Designing a nanobody against a YdhG-like domain-containing protein

This site mixes aromatic rings and methionines with charged side chains and exposed loop backbone. A binder must cover the greasy surfaces while giving the polar groups partners that compensate for the water they lose. The target is a YdhG-like domain-containing protein, possibly a single domain of it, and the binder is a nanobody. All structures and outcomes here come from structure prediction, and no binding was measured.

Target: MGTIDDYLGGLDDHDRAAIERVYAIARELVPEAEQGTSYGMPALIYHGKPLLSVMRTKKHIGVYPFGQDAVTAAAPLLDGFDHDKGTIRFQPNTPLPDDTIAAFVLFRRDQIG

Starting nanobody: QVQLQESGGGLEQAGDSLRLSCAASGLTDSFGVMGWFRQAPGKEREFVAYINLEFGIPYYTNSVKGRFTISRDNAKNTVYLQMNSLKPEDTAVYYCARNTSGGDPTKESDYGYWGQGTQVTVSS

Folding the sequences together gives this model.
Amino acid sequence: MGTIDDYLGGLDDHDRAAIERVYAIARELVPEAEQGTSYGMPALIYHGKPLLSVMRTKKHIGVYPFGQDAVTAAAPLLDGFDHDKGTIRFQPNTPLPDDTIAAFVLFRRDQIG
Amino acid sequence: QVQLQESGGGLEQAGDSLRLSCAASGLTDSFGVMGWFRQAPGKEREFVAYINLEFGIPYYTNSVKGRFTISRDNAKNTVYLQMNSLKPEDTAVYYCARNTSGGDPTKESDYGYWGQGTQVTVSS
């Protein structure tokens, strides 16, 4: 059982489903990514570097694509979603679109190389 | 601009405790880590600990686990390193750092902002 699987096991059903969906899309796009830990967080690891972490906070689900400019690269597709330099935020009942997830995941994958 | 200022270094006896502080200014986002590194005379700078700024989750190099505690006070933009059970091999200049690269935060190359360092000396 991987670090992300263990994390998901501790979530309520609504949060788990929302977070599982983001990871499922990311793993489809980057099938070489493996579960691990980085920055103290469960994360997908690609070529030894953190690709993506998605975690429930008190107020929202946070999406952490790690790389400089990964959020900026997705910004044209983030209308209606709170975000800053390193974080995208969403609520389980207002999920990120598939194309938005693809944008920041593929940008970060390419950044890692 | 991000600026980091360490304080709290000094001369201690083996077995004693010391608390280092790192005051940060100019932080523009909430995601990332702050870390402590140290450099002993004649050695390369080495990783000691980092703390995740969003979730407060710490990570330690093996030689300090159980003796050192990294923590933060977000209201003061300050990170602390509590060093207990000090040993002579802990003698070093301790540097506070903020990561910038999104890579491996146990590597100094992941950090773009550094303090000037504070000396910790532990006598036997």

Numbering runs sequentially along each chain, without an antibody scheme. Each mutant is built from and compared with the incumbent, the best design so far.

In the binder's CDR1, Phe31 lies against target Tyr39, Met41, Tyr64, Phe66 and Gly86. In CDR2, Tyr50 touches target Tyr39 and hydrogen-bonds to its backbone. What happens with F31V and Y50F together?

Prediction: The mutant ranks far lower, and the model cannot place it reliably. Valine removes an aromatic ring and phenylalanine removes a hydroxyl. Either loss could matter, and the pair does not separate them.

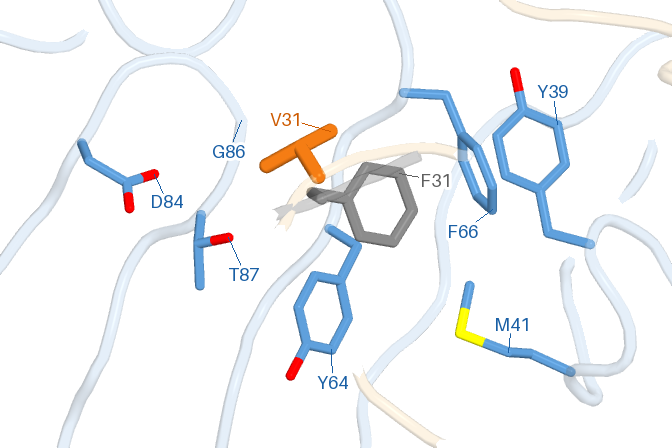
F31V, laid onto the earlier pose near target Tyr39, Met41, Tyr64 and Phe66, with the old side chain gray, the new one orange and target residues blue. Only one of the repeated predictions is pictured each time, with dashes for its possible hydrogen bonds; a bond that most other predictions lack is treated as absent in the text.

Binder Phe55, in CDR2, rests against target Met41, Met55, Thr57 and Tyr64. How does F55I fare?

Prediction: Predicted affinity falls sharply. Isoleucine keeps only the Met41 contact, although binder Ser30 gains a hydrogen bond to target Asp84. The shorter, branched side chain probably cannot span the patch that the ring covers.

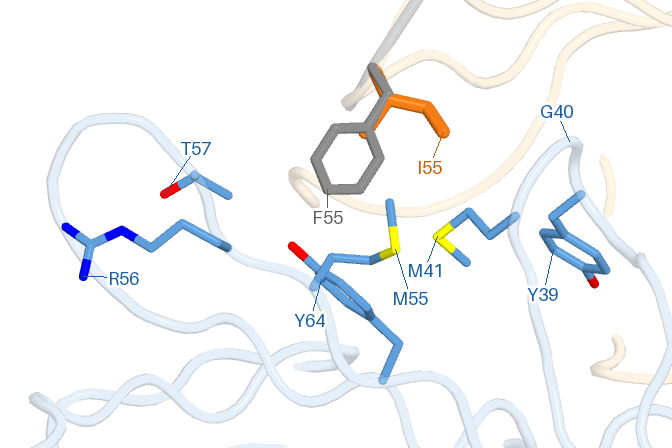
F55I near target Met41, Met55, Thr57 and Tyr64.

Binder Val33, in CDR1, touches target Tyr39. What follows from combining V33I with F55M, at the ring beside target Met41 and Tyr64?

Prediction: Computed binding goes down steeply, with no dependable placement. Losing the Phe55 ring again is a plausible cause, but the larger isoleucine may contribute.

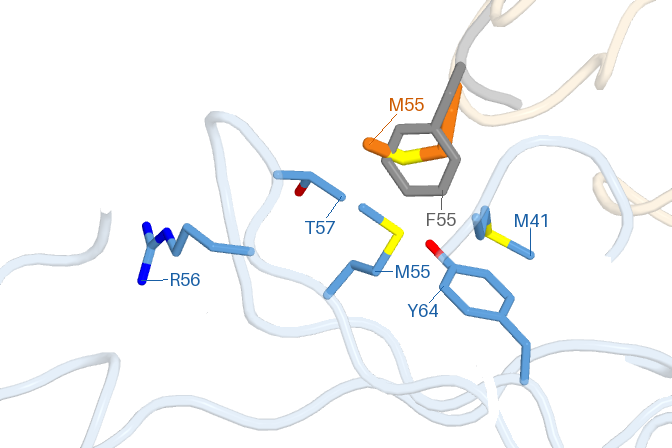
F55M near target Met41, Met55, Thr57 and Tyr64.

Binder Asp29, in CDR1, lies against target Lys85. What does D29E do?

Prediction: The rank is essentially unchanged. Glutamate keeps the Lys85 contact, while binder Tyr50 loses its hydrogen bond to the target Tyr39 backbone. A longer acid seems tolerable beside the positive lysine, but the incumbent stays.

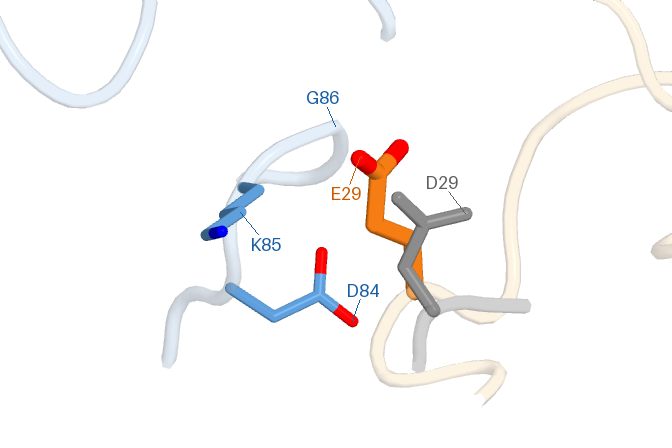
D29E near target Asp84, Lys85 and Gly86.

Binder Gly32, in CDR1, grazes target Tyr39, and the backbone of Thr100, in CDR3, hydrogen-bonds to target Gln68. What is the effect of G32T with T100N?

Prediction: This mutant is predicted to bind much more weakly. Neither new residue holds a consistent target contact, and binder Tyr50 loses its bond to the Tyr39 backbone. Either substitution might distort its loop.

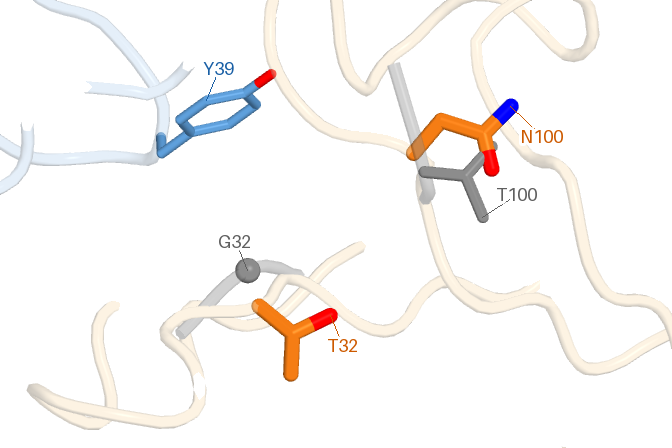
T100N and G32T, with target Tyr39.

Binder Pro105, in CDR3, sits against target Tyr39. How does P105R compare?

Prediction: It ranks far lower, and its position on the target is uncertain. Proline restrains the backbone and offers a compact nonpolar face to an aromatic ring, and a long, charged arginine probably does neither job.

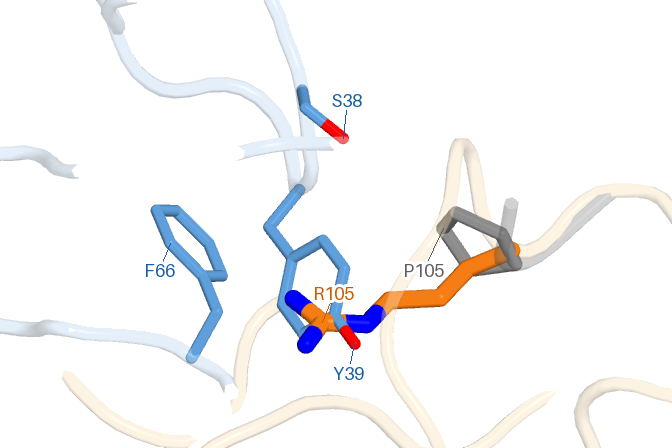
P105R, laid onto the earlier pose near target Ser38, Tyr39 and Phe66.

In CDR3, the backbone of binder Gly102 hydrogen-bonds to Arg108 on a target helix, and Asp110 brushes target Tyr39. What comes of G102H with D110N?

Prediction: The pair is predicted to bind worse. His102 gives up Arg108, touches target Phe66 and Gly67, and hydrogen-bonds to the Gly67 backbone. The backbones of His102 and binder Gly103 bond to Tyr39, while Asn110 has no lasting contact. The new contacts evidently do not offset some cost, which could come from either substitution.

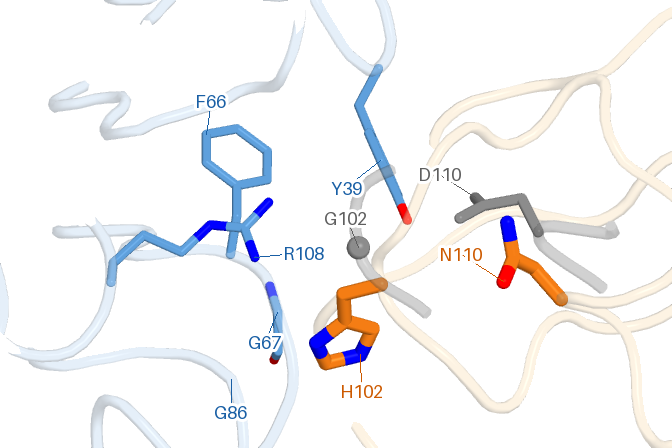
G102H and D110N, with target Tyr39, Phe66, Gly67 and Arg108.

What about P105Y, which puts an aromatic ring where the binder's proline meets target Tyr39?

Prediction: Predicted affinity falls a long way, and no trustworthy complex emerges. Together with the arginine result, this suggests that the position needs proline's small size or rigidity.

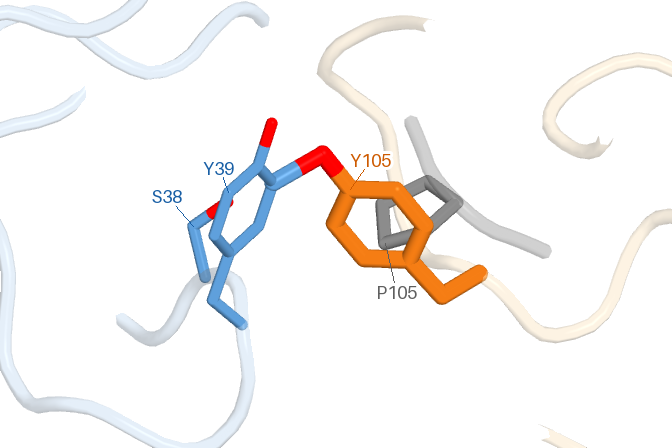
P105Y near target Ser38 and Tyr39.

Binder Asn52, in CDR2, hydrogen-bonds to the backbone of target Tyr39. Where does N52S land?

Prediction: It ranks far lower. Serine only skims Tyr39, though binder Ser30 gains a hydrogen bond to target Arg89. Serine is probably too short to reach the backbone as the amide does.

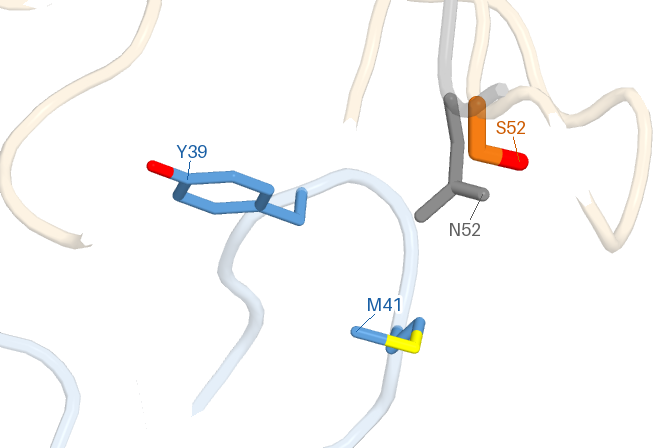
N52S near target Tyr39 and Met41.

Binder Asp104, in CDR3, has no persistent contact with the target. What does D104E change?

Prediction: The mutant is predicted to bind more tightly and becomes the incumbent. Glu104 hydrogen-bonds to target Ser38. The extra methylene likely brings the same charged group within reach of a partner.

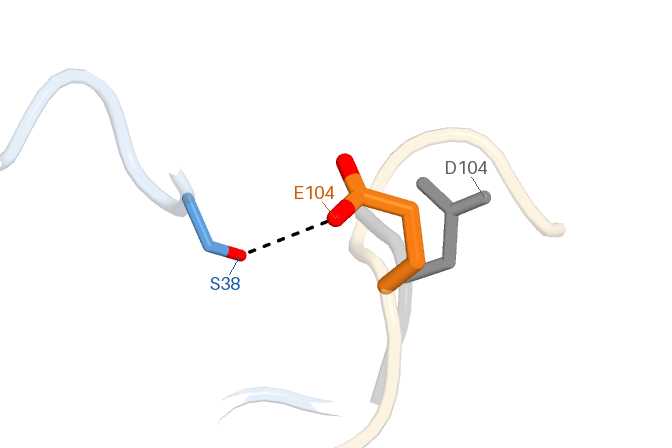
D104E beside target Ser38.

Binder Glu54, in CDR2, lies against target Tyr64 and hydrogen-bonds to it. How does E54V perform?

Prediction: Computed binding goes down markedly, and the model settles on no reliable arrangement. Valine is shorter and has no side-chain hydrogen-bond acceptor, so it may leave the tyrosine hydroxyl without a partner.

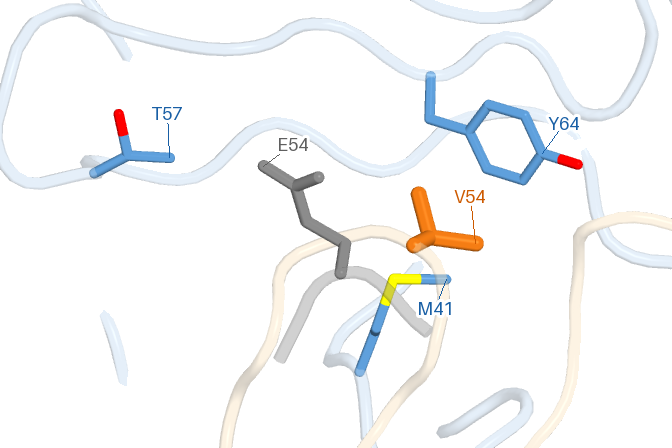
E54V near target Met41, Thr57 and Tyr64.

F31G removes the binder ring that contacts target Tyr39, Met41, Tyr64, Phe66 and Gly86. What is the result?

Prediction: Predicted affinity falls. Gly31 merely grazes target Thr87, and binder Glu54 loses its bond to Tyr64. Binder Ser30 gains hydrogen bonds to target Thr87 and Arg89, and the binder's Gly103 backbone bonds to Tyr39. These polar gains apparently cannot replace the ring's hydrophobic packing.

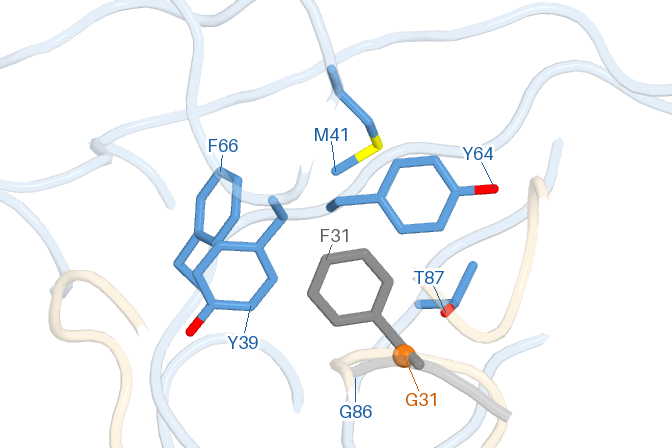
F31G near target Tyr39, Met41, Tyr64, Phe66 and Thr87.

In CDR3, binder Asn99 hydrogen-bonds to target Tyr39, while Gly103 lightly contacts target Tyr39, Pro50 and Arg108. What happens with N99D and G103N?

Prediction: The mutant ranks higher, and both substitutions are carried forward. Asp99 only brushes Tyr39, but Asn103 hydrogen-bonds to Arg108 and, through its backbone, to Tyr39. The binder's Gly102 backbone gains bonds to Tyr39 and the target Gly67 backbone, and binder Ser30 bonds to target Arg89. The binder's Ser101 backbone lets go of Tyr39. The rearranged polar network may explain the gain, though neither substitution can be credited alone.

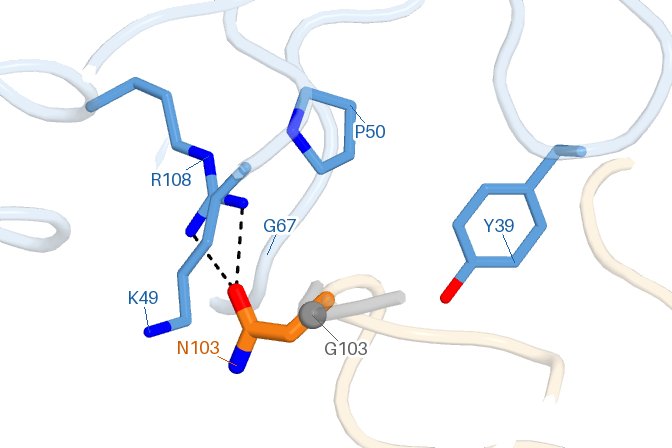
G103N near target Tyr39, Lys49, Pro50, Gly67 and Arg108.

Binder Thr106, in CDR3, makes no regular contact with the target. How does T106I turn out?

Prediction: Computed binding goes up, making this the new incumbent. Ile106 also stays clear of the target, and the backbone bond between binder Gly102 and target Gly67 disappears. The contacts do not explain the improvement.

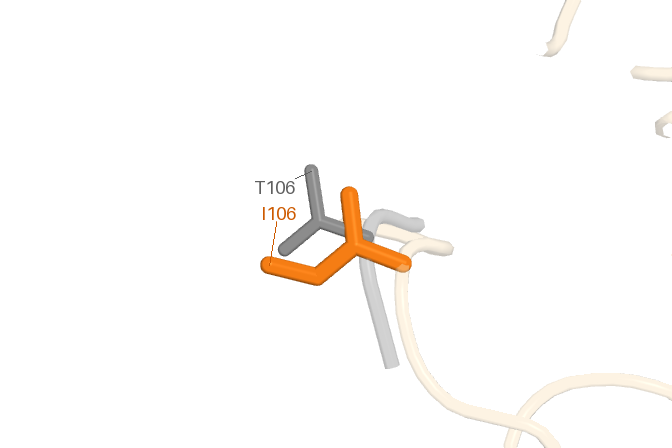
T106I, with no target residue close enough to draw.

G32L adds a hydrophobic side chain where the binder's CDR1 glycine skims target Tyr39. What follows?

Prediction: The mutant is predicted to bind more weakly. Leu32 contacts target Tyr39, Tyr64 and Phe66, but binder Phe31 loses Tyr39 and Met41, and binder Ser30 loses its bond to target Arg89. With the earlier threonine mutant, this hints that a side chain here disturbs the loop's fit.

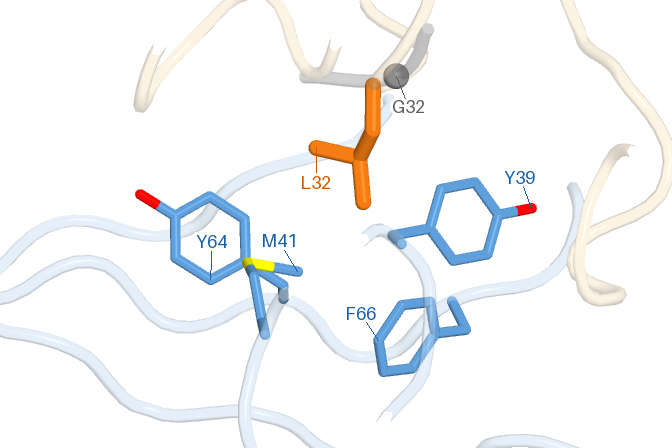
G32L near target Tyr39, Met41, Tyr64 and Phe66.

Binder Asp29 touches target Lys85 but also lies near the like-charged target Asp84. What does D29N do?

Prediction: Predicted affinity falls substantially, although Asn29 touches both Asp84 and Lys85. Since glutamate is tolerated here, the negative charge seems to matter, perhaps because attraction to Lys85 outweighs repulsion from Asp84.

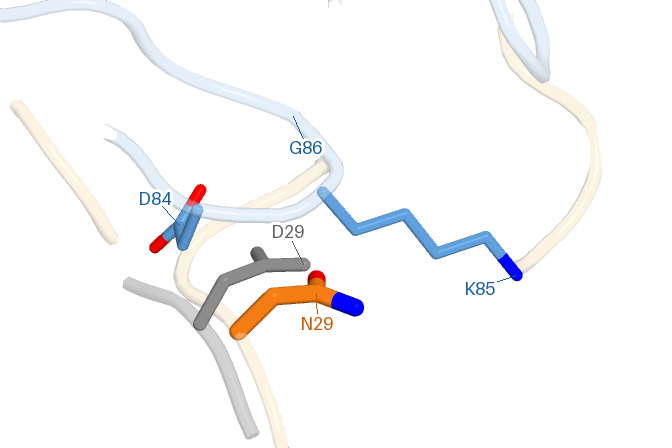
D29N near target Asp84, Lys85 and Gly86.

The best design overall carries N99D, G103N, D104E and T106I, all in CDR3. It ranks far higher than the starting nanobody, and its interface is modelled with confidence.

Final nanobody: QVQLQESGGGLEQAGDSLRLSCAASGLTDSFGVMGWFRQAPGKEREFVAYINLEFGIPYYTNSVKGRFTISRDNAKNTVYLQMNSLKPEDTAVYYCARDTSGNEPIKESDYGYWGQGTQVTVSS

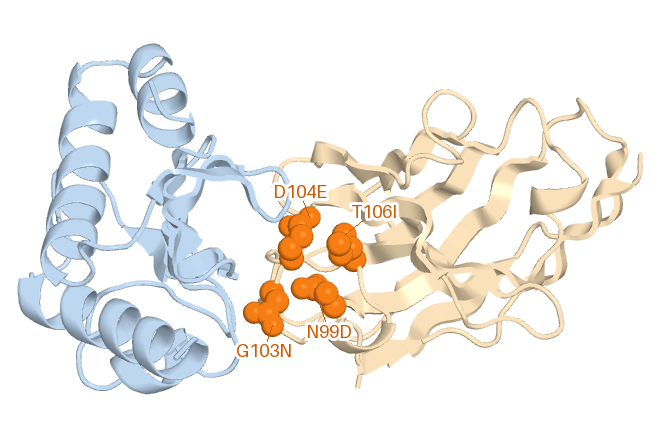
The final complex, with the target pale blue, the binder pale orange and the side chains that differ from the start as orange spheres.

The predictions favor a binder that surrounds the target's loop residue Tyr39. In the final model, binder Phe31, Val33, Tyr50 and Pro105 lie against it, Asp99 and the Asn103 backbone hydrogen-bond to it, and Asn52 and Glu104 bond to its backbone. Next to it, the target patch around Met41 and Tyr64 appears to want aromatic rings at binder positions 31 and 55, with a hydrogen-bonding glutamate at 54.

At the polar edges, the predictions favor an acid at binder position 29 beside target Lys85 and glutamate at 104 to reach target Ser38. They also favor Asp99 with Asn103, tested only as a pair, and isoleucine at 106 for reasons that remain unclear. They argue against shrinking Phe31, Phe55 or Asn52, putting valine at 54, neutralizing Asp29, replacing Pro105 with a bulky residue, or crowding position 32, even when the mutant gains new contacts.